The starting design is an antibody Fv set against the antirestriction protein ArdA. Every structure and binding effect described here is computed, and none has been measured.

Target sequence: MSVTLSANYTEIFDTETVEKIDELLEENYALDDMLQFIDNHSEGDFVAYYEEYVRCGEAIGYEAVDALIDEMGCVSDVQDCDERYQGCYGSTAEFAEEMVSEIYGDIPSIVVVDWEATWDSALRYDYTDCIAGYREVYFFRDC

Starting design: VH: EVKLVESEGGLVQPGSSMKFSCTASGFIFSGRSMAWVRQVPGKGLEWVANIGSSGNYIDYLDSLKSRFIISRDNAKNILYLQMSSLKSEDTATYYCARDTGKRGFDYWGQGTTLTVSS VL: DIVMTQSQKFMSTSVGDRVSVTCKASQNIGSNLAWYQQKPGQSPKALIYSASNRASGVPDRFTGSGSGTDFTLTINNVQSEDLAYFCQQYNQLPYTFGGGTKLEIK

Backbone model:
């Protein structure tokens, strides 16, 4: 059953959670968004991470932040994730090509690179790929 | 929920072949590197092989690469280990594991036991 | 090959204690070290990656530290179960594991 009793949150949640909701309402956060976050995660995650979640979501997009949480299995990984975000790419191979070009410069045109193998052998040790769907992969440096 | 379930183990004679499968669910299998790791009773863990997300990048423990073949079917979400010319020292519990690189082996299957004995 | 040494195969302790499990690499592996917990008859469970980062769902009584060649898993408030702990390097292939350390609860 979805919770639709937003006016009754003081009866549903722990005192600490209610206090946090009230604080954020004073700062113009939307109640329905907070309730949805609690439903998706937990009261503890909300109290600890909701402000960081919103800050990062506004900075890099909520799709990227949500993909990171899903990959890591832990809301706490949102801490500073906007500083770690590397972009959205269609594949690990496309990301690998871009990152190698940024780090080492262009590859001579007569060289054929296996970019997927470059990801598998090297880059996946330094980056986290967060697969959200077909050709929708969000990349983060150091978790 | 990430789950990795290995196929049934068995008792085989030296020189035999065996194929294990590992069925994956709860994540996008085709986007993840996978591994086999084995554990000999009373001894430590030993990495066997890794396979990249598309199946194009493969590494083996050197002593096993002439006899063991790792493969994957991304359409069916299954990881395989084909073992041939089995020896008594291949007796172990074999684990399917998800290999994240940066986070190591974050999920392991329940394990399946191979016994190679005359 | 990089040899991972857990010099203590068994460690005696009591419920509620703090214990430290050590792991030594035969060469510099930076922070490319993981810790796993295993109960008898069960599969390994990820505890720590990158030497000090807790895996998803791991309580904060588990703390990893160290870099280079010397690594420590610190366990606060030891629980009442016999458990084994393994370190593993993933700095280079072949990936290698320590021999394990089993806690014996008195």

Numbering runs sequentially along each chain. Antibody residues are labelled heavy or light, and unlabelled residues belong to ArdA.

The Fv sits on a largely acidic surface. In CDR-H1, heavy R32 forms salt bridges with E71 and D129, and heavy I28 rests on I131. In CDR-H2, heavy S53 and heavy S54 hydrogen-bond to E116, while heavy Y57 lies over A117, D120 and S121. CDR-H3 pairs heavy D99 with R124, heavy K102 with D142 and heavy R103 with E71. Light Y90 and light Y95 meet Y125, and light S56 bonds to the backbone of G73.

Q: How does heavy S54D/light Y49H compare with the starting design, the first incumbent?

A: It is predicted to bind far more weakly. Heavy S54 bonds to E116 through both side chain and backbone, while light Y49, in the framework, grazes M72 and C143. The variant cannot be placed reliably. Repulsion between the new aspartate and E116 is plausible, but the trial does not separate the two changes.

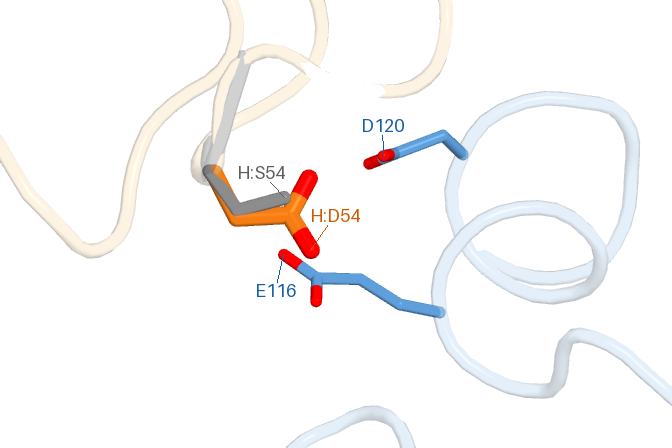
Heavy S54D is overlaid on the incumbent's pose near E116 and D120, with the old side chain gray, the new one orange and target residues blue. The close-ups each come from a single predicted structure, whose polar contacts are dashed; the discussion ignores those that don't recur across predictions.

Q: What happens with heavy R32M/Y57W, in CDR-H1 and CDR-H2?

A: The calculation strongly disfavors it and finds no dependable binding mode. Methionine cannot replace the salt bridges from heavy R32 to E71 and D129, and tryptophan puts a larger ring where tyrosine meets A117, D120 and S121. Lost charge, added bulk or both could be responsible.

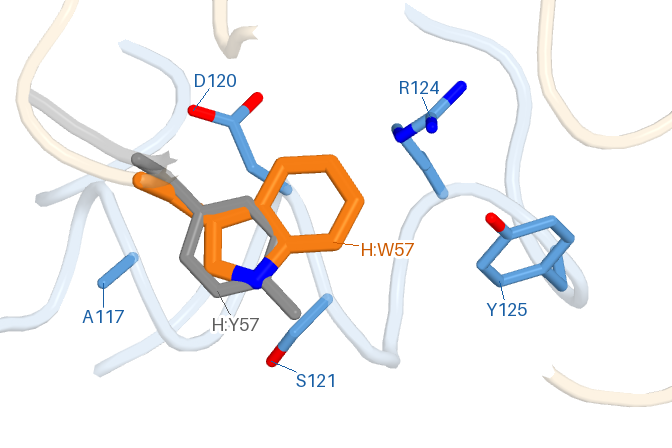
Heavy Y57W is shown with A117, D120, S121, R124 and Y125.

Q: How does heavy Y57D fare?

A: Much weaker binding is predicted, and the pose is uncertain. The change removes the ring lying on the target helix and probably brings a negative charge near E116 and D120, where it would be repelled.

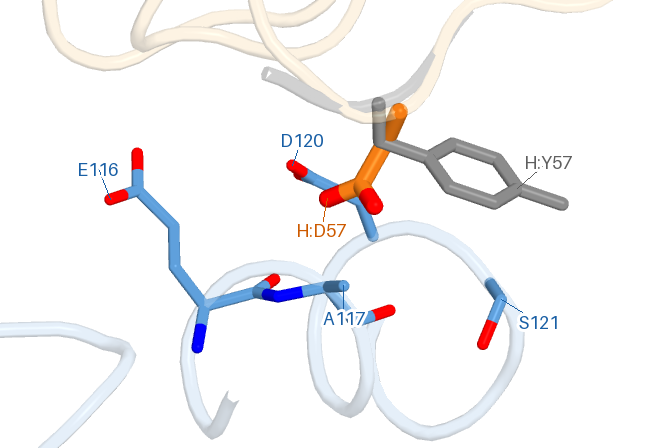
Heavy Y57D is overlaid on the incumbent's pose beside E116, A117, D120 and S121.

Q: What does heavy T100D do in CDR-H3?

A: It is heavily disfavored by the calculation. The threonine only brushes R124, so lost contact hardly explains the result. With no trustworthy pose to inspect, the likeliest inference is that nearby E71 repels the added carboxylate.

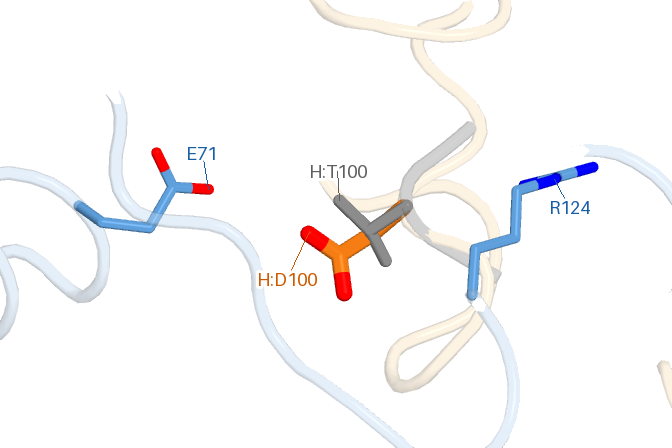
Heavy T100D is overlaid on the incumbent's pose with E71 and R124.

Q: What about heavy T100R/light Y49M?

A: This pair is predicted to bind more weakly. Heavy R100 gains a salt bridge to E71, but heavy R103 loses its own, and the backbones of heavy D99 and heavy K102 lose their hydrogen bonds to R124. Light M49 makes no lasting contact. The new bridge seems to come at the expense of existing ones, though the light change may also contribute.

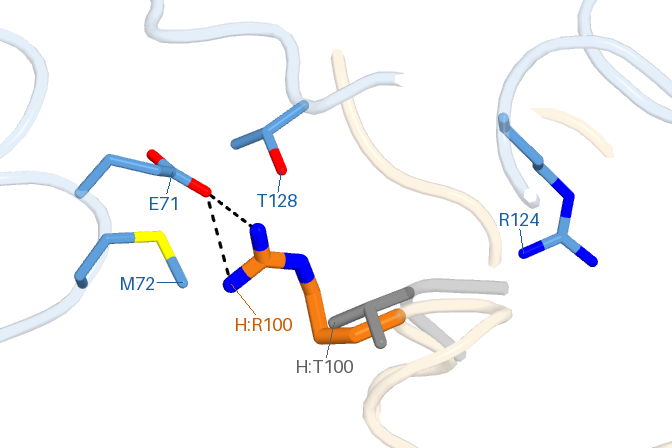
Heavy T100R appears with E71, M72, R124 and T128.

Q: How does heavy I28L/S54A compare with the incumbent?

A: The calculation disfavors it. Leucine still rests on I131. Alanine keeps the backbone bond to E116 and packs against it, but lacks the hydroxyl that made the side-chain bond. That loss is a reasonable suspect, although leucine's different shape is not ruled out. A new bond from heavy R103 to the E71 backbone does not make up the difference.

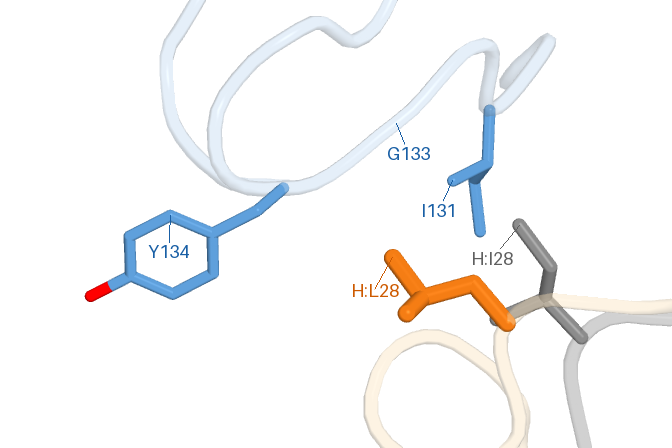
Heavy I28L is shown beside I131, G133 and Y134.

Q: What follows from heavy G52A/light L93I, in CDR-H2 and CDR-L3?

A: Binding is predicted to be far weaker, with no settled pose. Heavy G52 only skims D120, and light L93 has no consistent contact with ArdA, so the contacts do not explain the loss. Either change might disturb the shape of its loop.

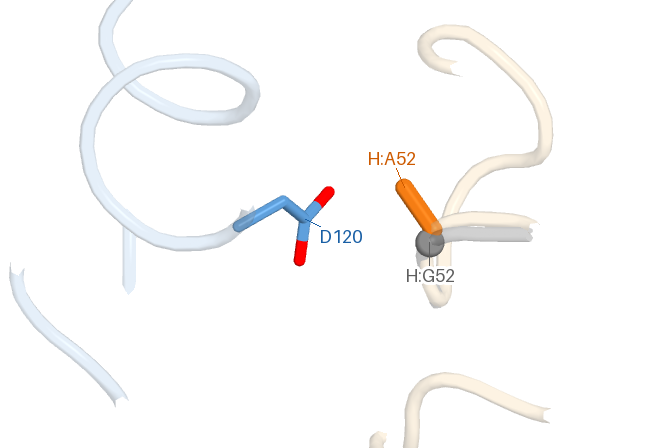
Heavy G52A is overlaid on the incumbent's pose next to D120.

Q: What does heavy S33M do in CDR-H1?

A: It is predicted to bind more tightly and becomes the incumbent. Serine scarcely reaches D120 and R124, whereas methionine packs against both. Its long, flexible, uncharged side chain probably fills space along the helix without upsetting the charge pairs. Elsewhere, heavy K102 gains contact with Y127, and light Y95 loses its packing against Y125.

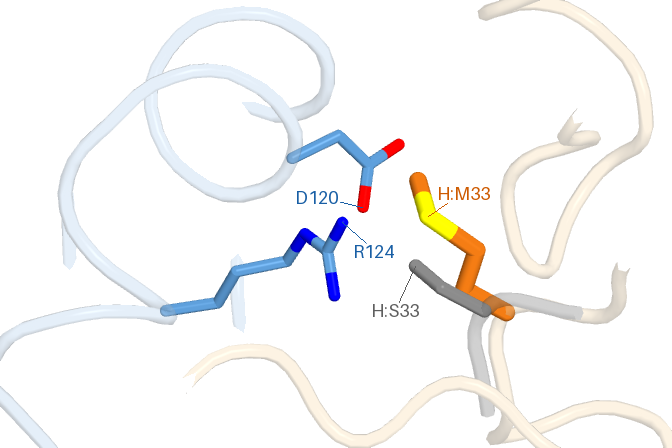
Heavy S33M is shown with D120 and R124.

Q: With heavy M33 carried forward, what is the effect of heavy I28V?

A: Predicted binding is essentially unchanged, and the incumbent stays. Valine meets I131 as isoleucine does, suggesting that this hydrophobic contact can spare a carbon. Heavy K102 loses its contact with Y127 at no evident cost.

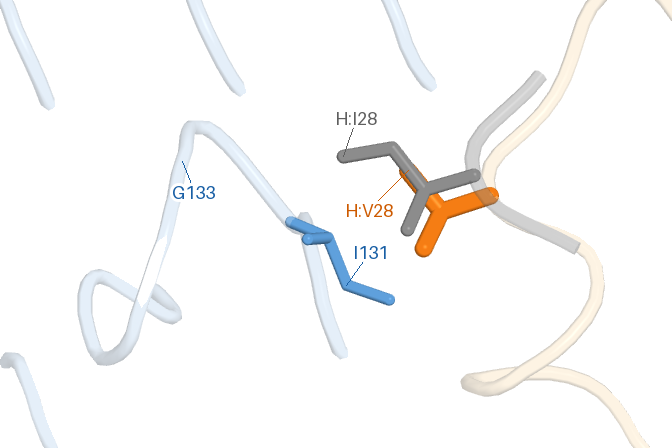
Heavy I28V appears beside I131 and G133.

Q: How does heavy Y57H fare?

A: The calculation rates it about level with the incumbent, so it is not kept. The smaller ring still lies on D120 but gives up A117 and S121, and heavy K102 again leaves Y127. Unlike aspartate, histidine retains a flat ring and adds no negative charge, which may be why it is tolerated.

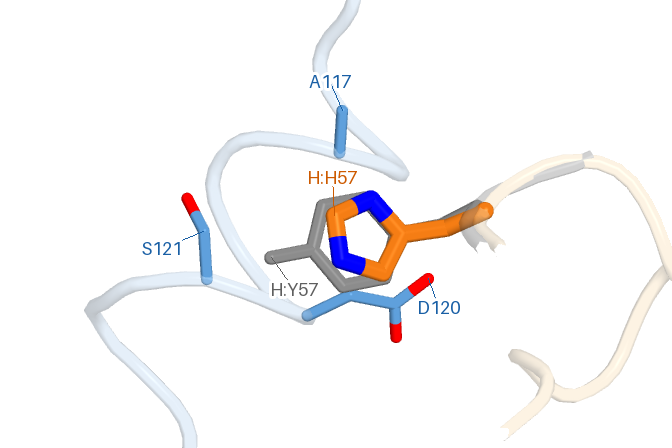
Heavy Y57H is shown with A117, D120 and S121.

Q: What happens with heavy D99G/light Y90K, in CDR-H3 and CDR-L3?

A: The variant is predicted to bind much more weakly and has no reliable placement. Glycine removes the carboxylate that pairs with R124 and may loosen the loop. Lysine replaces a ring packed against Y125 with a flexible, charged chain. Either loss could matter.

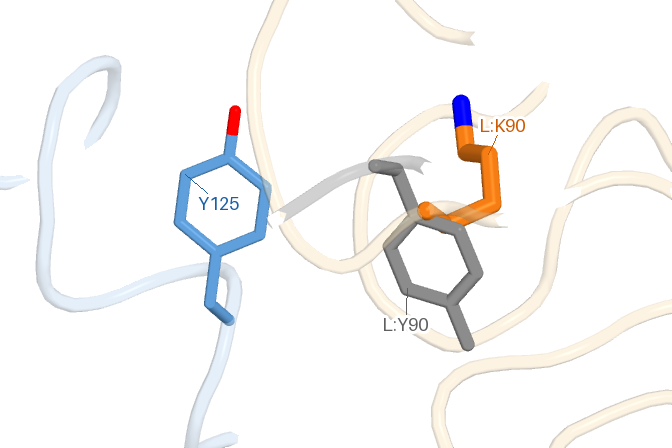
Light Y90K is shown next to Y125.

Q: How does heavy G52P/Y57H, both in CDR-H2, compare with the incumbent?

A: It is favored by the calculation, and both changes join heavy M33 in the new incumbent. Proline packs against D120, which glycine hardly reached. Heavy H57 now hydrogen-bonds to D114 and rests on A117, while heavy K102 trades contact with Y127 for D126.

Since histidine alone makes little difference, proline appears necessary for this gain, perhaps by stiffening the loop and redirecting the histidine. Proline is not tested alone, so the benefit may require both.

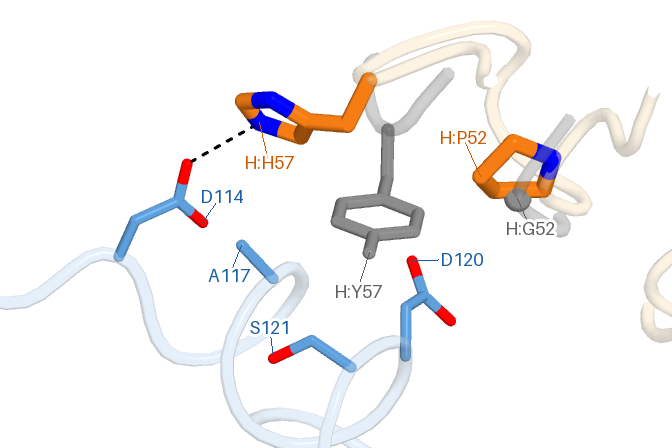
Heavy G52P/Y57H appears with D114, A117, D120 and S121.

Q: What does heavy T100R do by itself on this incumbent?

A: It leaves predicted binding about the same and is not adopted. Where threonine only brushed R124, arginine forms salt bridges with E71 and D129 and bonds to the D129 backbone. However, heavy R98 loses the bridge it makes to E71 in the incumbent, and heavy D99 and heavy K102 again lose their backbone bonds to R124. The gains and losses appear to cancel.

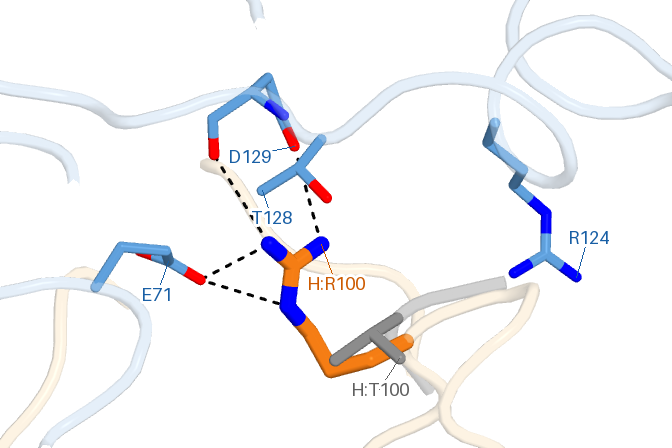
Heavy T100R is shown with E71, R124, T128 and D129.

Q: What about heavy T100Q/K102E, both in CDR-H3?

A: The calculation strongly disfavors the pair and yields no convincing pose. In the incumbent, heavy K102 shares a backbone bond with R124 and lies against Y125, D126, D142 and C143. Reversing its charge beside those aspartates is the likely problem, though the glutamine's share is unknown.

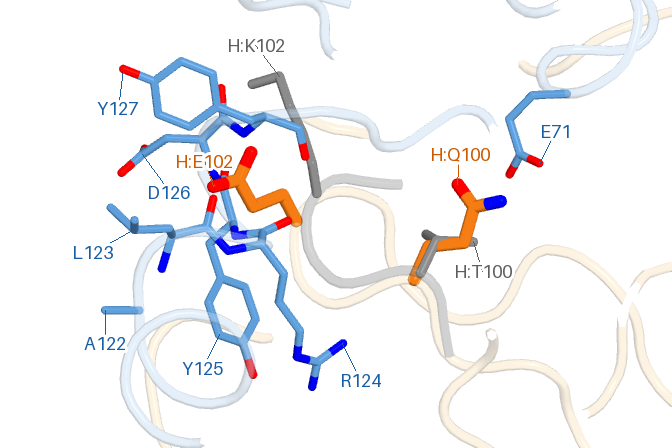
Heavy T100Q/K102E is overlaid on the incumbent's pose near E71, R124, Y125, D126 and Y127.

Q: What follows from heavy K102T/R103V in the same loop?

A: Far weaker binding is predicted, and the placement is unresolved. Heavy R103 normally bridges to E71 and leans on M72, while heavy K102 reaches toward D126 and D142. Short, branched, neutral residues would give up both reach and positive charge, although neither change is isolated here.

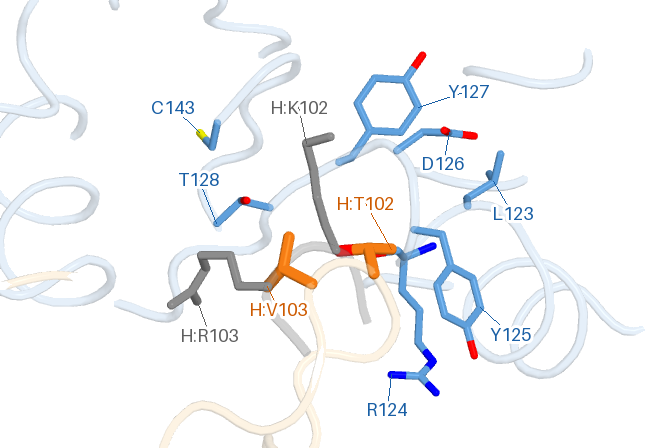
Heavy K102T/R103V is overlaid on the incumbent's pose near R124, Y125, D126, Y127 and C143.

Q: How does heavy T100D/light N53M, in CDR-H3 and CDR-L2, fare?

A: It is predicted to bind much more weakly. Heavy D100 sits close to the like charges of E71 and D129, supporting the repulsion inferred when that change came alone. Light N53 grazed C143, and the methionine holds no steady contact. Heavy K102 loses its packing against D126 and C143, as does light Y49 against C143. New hydrogen bonds from heavy S54 to E116 and heavy R103 to E71 do not compensate.

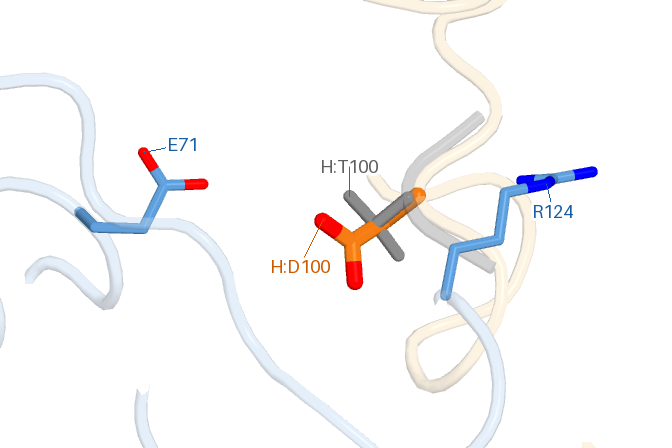
Heavy T100D is shown with E71 and R124.

The best design overall carries heavy S33M/G52P/Y57H with an unchanged light chain. It is predicted to bind far more tightly than the start, and its interface is modelled with moderate confidence.

Final design: VH: EVKLVESEGGLVQPGSSMKFSCTASGFIFSGRMMAWVRQVPGKGLEWVANIPSSGNHIDYLDSLKSRFIISRDNAKNILYLQMSSLKSEDTATYYCARDTGKRGFDYWGQGTTLTVSS VL: DIVMTQSQKFMSTSVGDRVSVTCKASQNIGSNLAWYQQKPGQSPKALIYSASNRASGVPDRFTGSGSGTDFTLTINNVQSEDLAYFCQQYNQLPYTFGGGTKLEIK

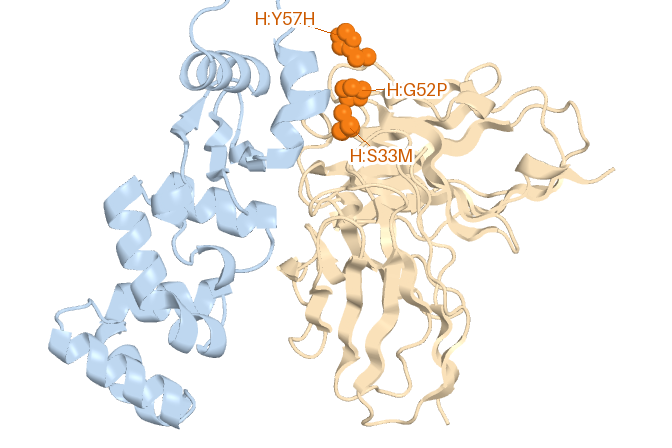
The final complex shows ArdA in pale blue and the Fv in pale orange, with heavy S33M/G52P/Y57H as orange spheres.

Against this surface, the predictions favor positive side chains facing the acids: heavy R32, heavy R98 and heavy R103 around E71, with the first also reaching D129, and heavy K102 beside D126 and D142. The basic R124 takes an acidic partner, heavy D99, along with backbone bonds from CDR-H3. Light Y90 and light Y95 supply a ring and a hydrogen bond for Y125, and light Y49 meets C143. Support for these positions comes from modelled contacts and paired changes, so their individual weights are uncertain.

The predicted gains come from a closer fit along the helix bearing D120 and R124: a long nonpolar side chain at heavy 33, and proline at heavy 52 together with a histidine at heavy 57 that reaches D114. A hydroxyl at heavy 54 appears to suit E116, and either isoleucine or valine at heavy 28 serves I131.

The predictions argue against aspartate at heavy 57 or heavy 100, probably against acids at heavy 54 and heavy 102, and against removing the established charge pairs. Extra positive charge is no automatic remedy, since arginine at heavy 100 displaces existing bonds as it makes new ones and brings no predicted gain.